The starting design is a 94-residue minibinder that rests two helices against a Stage 0 sporulation protein A homolog from Bacillota.

Target: MSKSILIVDDQKGVRRLLEELFRKEGFSVIAAVDGLEAIKKNIESNPDLILMDMKMPNMNGLEASEQILTNDKEKLIVMMTAYGEMEIVKEALEIGVKKCITKPFDIMELKDMVENLLVS

Starting design: RVELSPEDEREFRRFKRKYRPLLEEAAKSKAKRRALLRQGQAQWAAAYGTDPELADEGILLARVALRLERRAEASGEEEISDEALEEAIREVIA

Modelled complex:
Amino acid sequence: MSKSILIVDDQKGVRRLLEELFRKEGFSVIAAVDGLEAIKKNIESNPDLILMDMKMPNMNGLEASEQILTNDKEKLIVMMTAYGEMEIVKEALEIGVKKCITKPFDIMELKDMVENLLVS
Amino acid sequence: RVELSPEDEREFRRFKRKYRPLLEEAAKSKAKRRALLRQGQAQWAAAYGTDPELADEGILLARVALRLERRAEASGEEEISDEALEEAIREVIA
């Protein structure tokens, strides 16, 4: 039984890179381009983990994460942020986001972190 | 075979020309594909926030590395043919 990951990023290159990375590792992968789509696909697919980019048009990652966690406090969300966004990181962790990782990140370290979170 | 738009065909040719030595090395072995992945990632990191085009090219290099390794694993062959290399690049550009 494969675990599923929802990848949320408005930048096509990063979104496709992460899809390819996690599919290669055997995960079922769903993608979204903004926070509104993320909320819809979370409901539709109930992924085991969400990789949520912070800065996106329409609805940003913090807004989307807050809505998702309000309805499912146990959802595993890892937020991808930019350098220098310490206030946003603090807020994300306070609402229940599991971890934050800063772009640009080490691709293999992200893979290992996600796999470790899903082992339990 | 992936069909590219005229604009993507120009990007394909520019990308292939610019990175030819790295791409050809990546076709040779798993170790070279891992090196390409690391170089793409390093380029993304170095250019992030300062040179969007160069950062995007770093992501493309990383994606090519992943696709080449997937093809090698599927075929059971370590070395990637020139034709398969070009197709992998087309898939990433599309």

The binder's second helix meets the target's K103–D106 loop and I107, while its third follows the target helix bearing G13, L17, E20 and K24. All structures and binding outcomes here are computed predictions, not assay measurements.

## Mutant 1

Binder I59 touches target G13 and L17, L66 touches E20 and L21, E73 pairs with K24, and A94's backbone bonds to K12. Is I59→V + L66→M + E73→V + A94→R a poorer binder than the start?

Yes, it is predicted to be poorer. The K24 salt bridge disappears and V59 adds target V14, but no single substitution can be blamed.

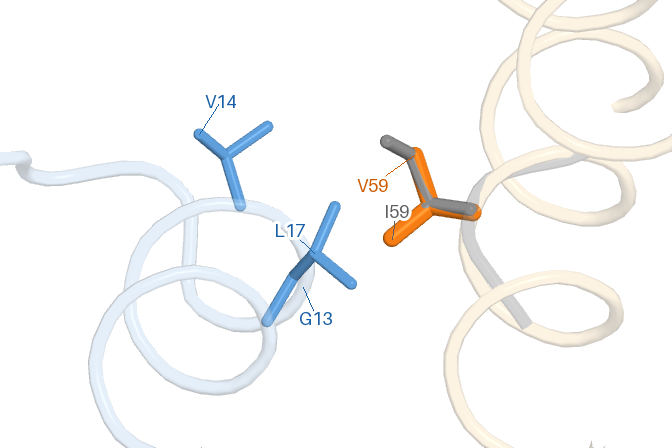
I59→V, old side chain gray and new orange, beside target G13, V14 and L17 in blue. These views use one predicted model apiece and draw its polar contacts as dashes; the text follows the consensus of the predictions, so the two can differ.

## Mutant 2

Binder Q41 hydrogen-bonds to target D106 and I107, while A45, R67 and E69 meet target P104, E20 and K24, respectively. Does Q41→F + A45→V + R67→Q + E69→L improve binding?

No, a large regression is predicted. F41 finds hydrophobic contacts, but its ring cannot supply glutamine's hydrogen bonds, a likely cost.

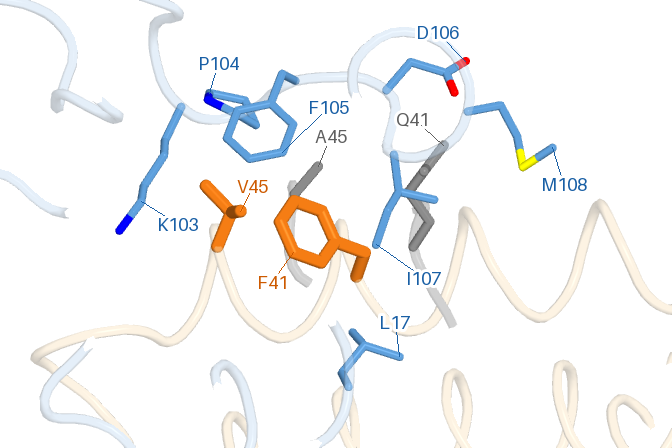
Q41→F + A45→V near target L17 and K103–M108.

## Mutant 3

Binder W44 covers target K103–F105, while I59, E73 and A94 meet target G13, K24 and K12. Would W44→F + I59→R + E73→H + A94→L be worth keeping?

No, predicted binding declines sharply. No reliable arrangement emerges, so contacts cannot explain why.

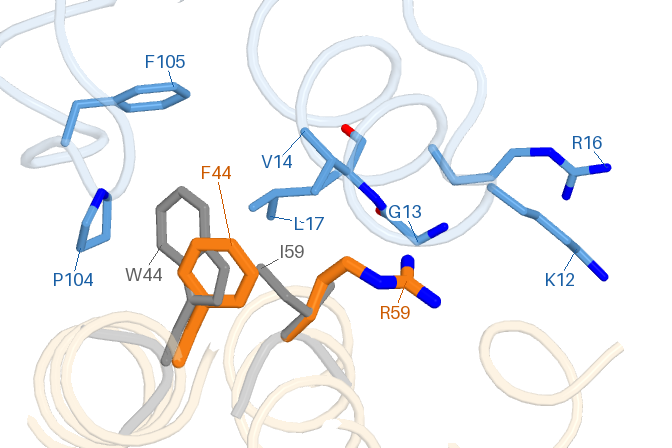
I59→R + W44→F overlaid on the earlier pose, near target G13, L17 and P104.

## Mutant 4

Binder A62 grazes target L17 and I107, R67 and E73 form salt bridges with target E20 and K24, and A94 bonds to target K12. Could A62→M + R67→Q + E73→Q + A94→L boost affinity?

Yes, a boost is predicted, and all four carry forward. M62 settles against L17 and I107, and Q67 hydrogen-bonds to E20. Filling a hydrophobic gap may outweigh losing both salt bridges.

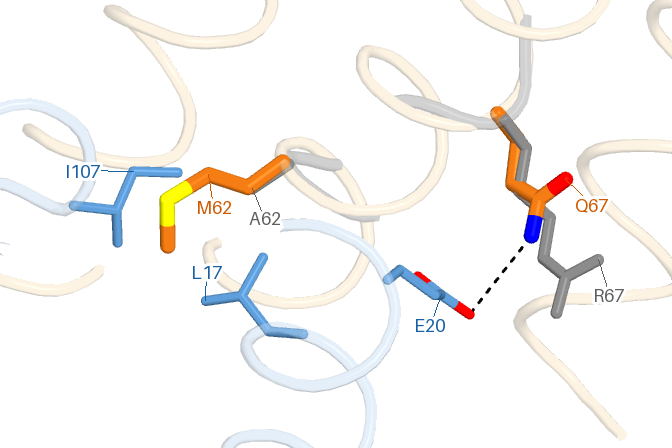
A62→M + R67→Q with target L17, E20 and I107.

## Mutant 5

Binder Y48 lies on target K103 and P104, M62 on L17 and I107; E69 skims target K24, and L94 bonds to K12. Is Y48→L + M62→F + E69→D + L94→I poorer than the best design so far?

Yes, far poorer in the prediction. F62 adds target M108, while binder Q67 loses its hydrogen bond. The contacts hardly explain so large a drop.

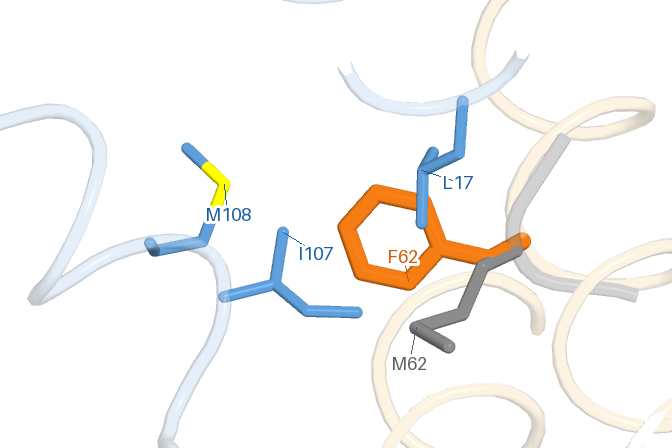
M62→F with target L17, I107 and M108.

## Mutant 6

Binder L37 and M62 touch target I107, A45 touches P104, and Q41 bonds to the target backbone. Does L37→F + Q41→V + A45→L + M62→W represent an improvement?

No, modelled binding regresses severely. The binder's placement becomes uncertain, perhaps because three larger side chains crowd the site while valine forfeits the hydrogen bonds.

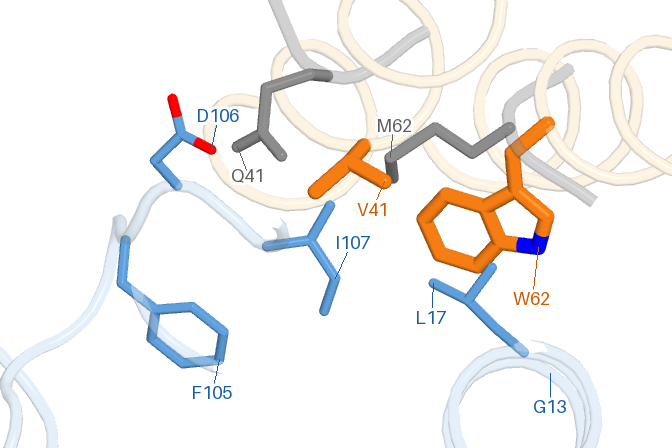
M62→W + Q41→V near target L17, F105 and I107.

## Mutant 7

Binder A45 touches target P104, R63 pairs with E20, and Q73 brushes K24. Would A45→P + R63→Q + Q73→W be worth adopting?

No, predicted binding declines. Neutral Q63 loses the E20 salt bridge, for which binder R70 may be an imperfect stand-in. Proline could also strain the second helix.

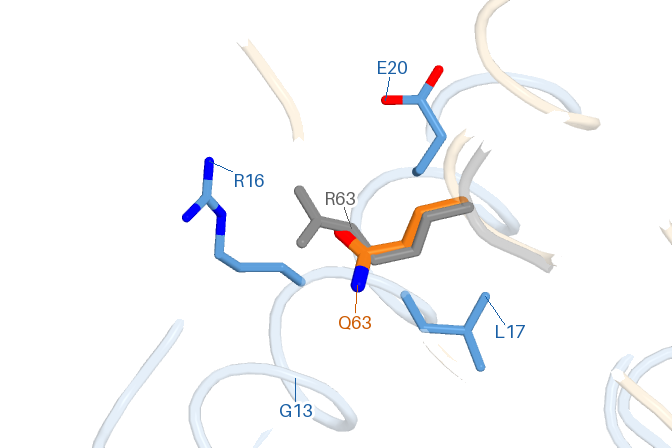
R63→Q with target R16, L17 and E20.

## Mutant 8

Binder Q41 bonds to the backbone of target F105 and I107, Q43 has no lasting contact, and L94 bonds to target K12. Could Q41→N + Q43→V + L94→K strengthen binding?

Yes, stronger binding is predicted, and all three are kept. N41 retains both hydrogen bonds and leans on target I107 instead of D106, while K94 keeps the backbone bond. The shorter amide may fit better, though its effect is not isolated.

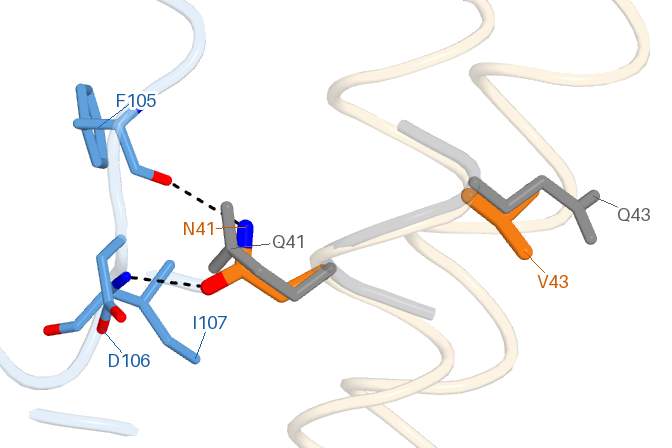
Q41→N + Q43→V with target F105, D106 and I107.

## Mutant 9

Binder I59 touches target G13, R63 spans target R16, L17 and E20, and L66 meets E20 and L21. Is I59→V + R63→K + L66→V a poorer binder?

Yes, it is computed to be much poorer. Both valines preserve their contacts, but K63 keeps only L17, suggesting that lysine lacks arginine's reach to E20.

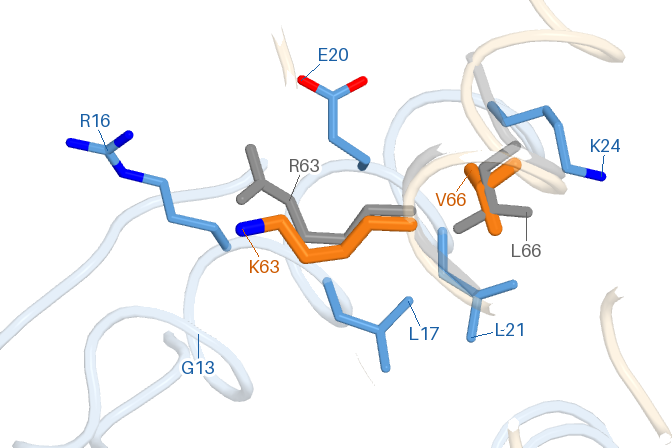
R63→K + L66→V with target L17, E20, L21 and K24.

## Mutant 10

Binder N41 and Y48 hold the target loop, R63 pairs with target E20, and E69 touches K24. Does N41→R + Y48→H + R63→Y + E69→F improve binding?

No, the prediction is a major regression. R41 bonds to target P104's backbone instead, H48 loses target K103, Y63 cannot form the salt bridge, and F69 leaves K24. These losses probably add up.

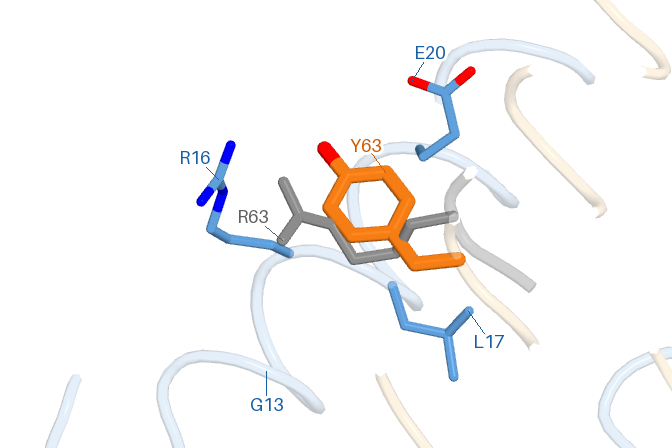
R63→Y with target R16, L17 and E20.

## Mutant 11

Binder N41 bonds to the target backbone, A45 and Y48 touch target P104, and R63 pairs with E20. Would N41→R + A45→L + Y48→W + R63→K be worth keeping?

No, expected binding falls steeply. There is no dependable pose to inspect, though added bulk along the loop is a plausible cause.

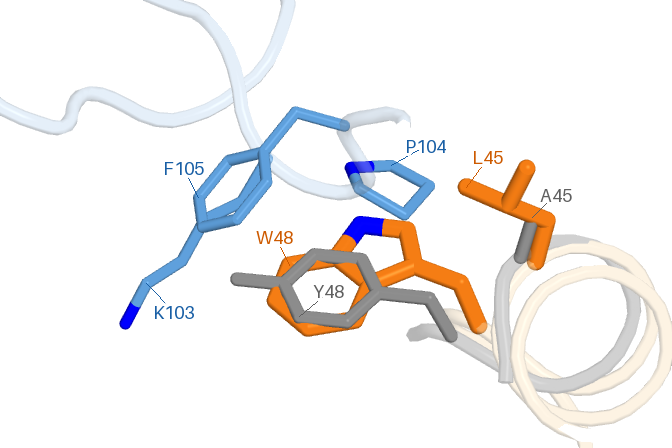
Y48→W + A45→L overlaid on the earlier pose, beside target K103–F105.

## Mutant 12

Binder Y48 touches target K103 and P104, L66 touches E20 and L21, and Q67 bonds to E20. Could Y48→L + L66→F + Q67→Y raise affinity?

No, predicted affinity drops. L48 keeps its partners, but F66 shifts toward target L17 and K24, and Y67 makes no stable contact. A looser hold on E20 may contribute.

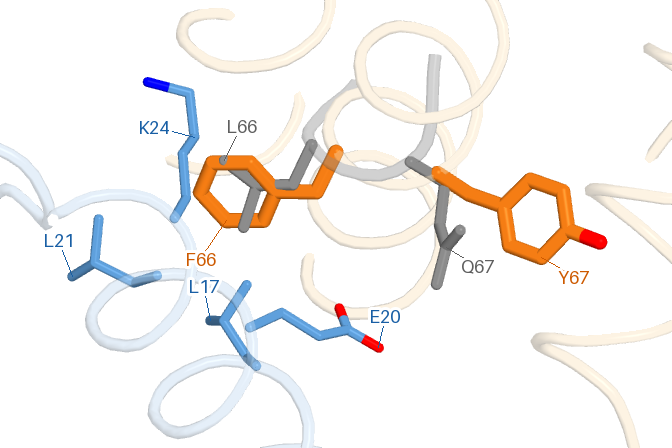
L66→F + Q67→Y with target L17, E20, L21 and K24.

## Mutant 13

Binder Y48, I59, M62 and R63 meet target P104, G13, I107 and E20, respectively. Is Y48→F + I59→T + M62→L + R63→A a weaker binder?

Yes, far weaker as modelled. A63 scarcely reaches the target, and the unchanged binder N41 loses both backbone bonds. Losing polar anchors on both helices likely matters.

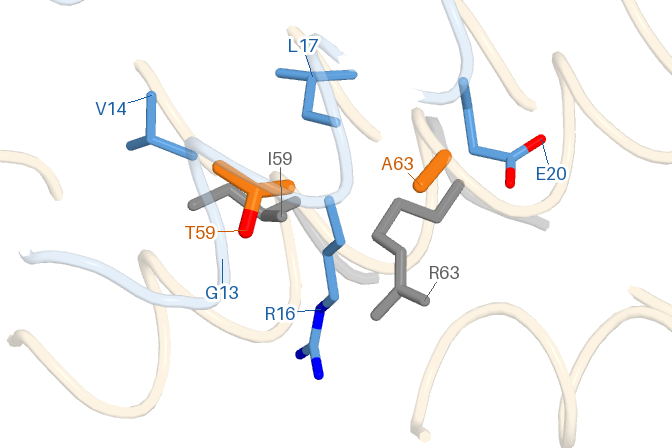
R63→A + I59→T with target G13, R16, L17 and E20.

## Mutant 14

Binder R38 has no regular partner, A45 and Y48 touch target P104, and L66 touches E20 and L21. Does R38→Y + A45→R + Y48→R + L66→D represent an improvement?

No, a large regression is computed. R45 and D66 gain salt bridges to target D106 and K24, but these apparently cannot repay the packing lost at binder positions 48 and 66, or the broken bridge from binder R63 to E20.

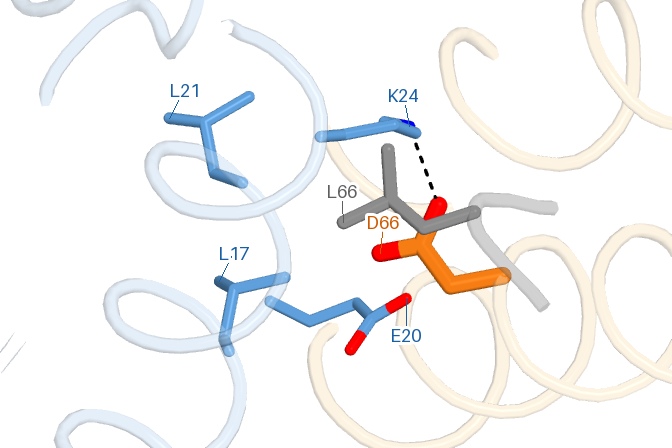
L66→D with target E20, L21 and K24.

## Mutant 15

Binder W44 covers target K103–F105, M62 touches L17 and I107, and R63 pairs with E20. Would W44→V + M62→F + R63→Y be worth adopting?

No, predicted binding declines greatly, and no trustworthy complex forms. Valine may be too small to cover the loop, and tyrosine lacks arginine's charge.

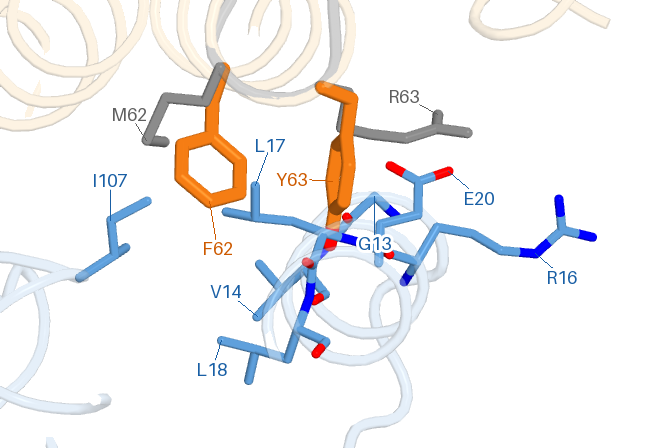
R63→Y + M62→F overlaid on the earlier pose, near target L17, E20 and I107.

## Mutant 16

Binder N41 bonds to the target backbone, Y48 touches target K103 and P104, and I59 sits on G13. Could N41→H + Y48→I + I59→F boost binding?

No, it is expected to weaken binding greatly. The pose is unresolved, so crowding by the two new rings is only a guess.

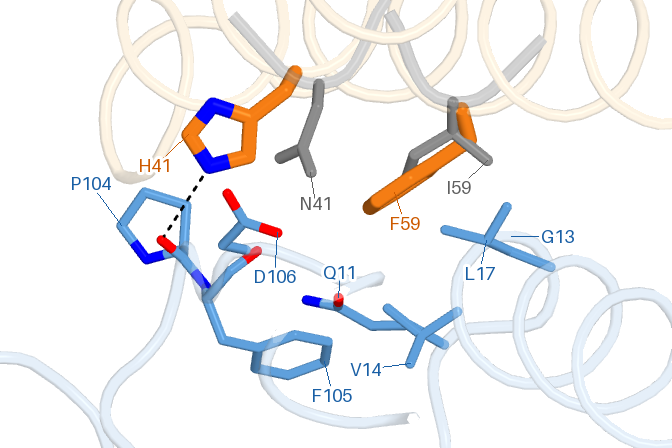
N41→H + I59→F near target G13, V14, F105 and D106.

## What the target wants

The best design overall is mutant 8, predicted to bind far better than the start. It carries Q41→N + Q43→V + A62→M + R67→Q + E73→Q + A94→K.

Final design: RVELSPEDEREFRRFKRKYRPLLEEAAKSKAKRRALLRQGNAVWAAAYGTDPELADEGILLMRVALQLERRAQASGEEEISDEALEEAIREVIK

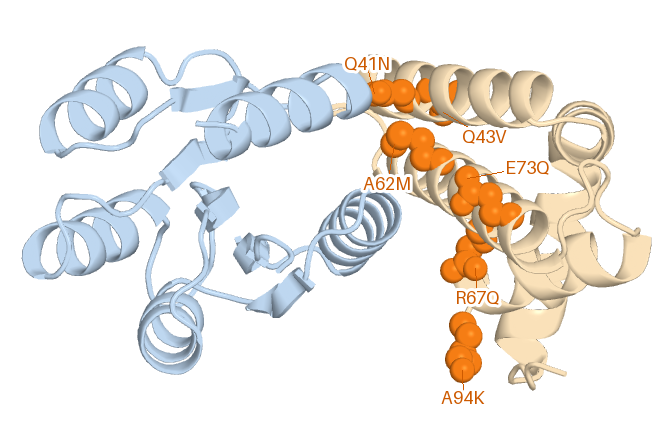
The final complex, target pale blue and binder pale orange, with side chains changed from the start as orange spheres.

Against the target loop, the predictions favor an amide at binder position 41 to hydrogen-bond with the backbone, aromatic W44 and Y48, and a small A45 beside target P104. Nearby, binder L37 and a flexible M62 suit hydrophobic target I107, with M62 also covering L17.

Along the target helix, they favor binder I59 over G13, hydrophobic L66 on L21, and positively charged R63 with polar Q67 at E20. Binder position 94 holds target K12 through a backbone bond, which survives with varied side chains.

The predictions disfavor rings or arginine at binder position 41, smaller residues at 44, aromatics at 62, replacing R63, and trading packing for extra salt bridges. Every mutant combines several substitutions, so each of these preferences remains an inference.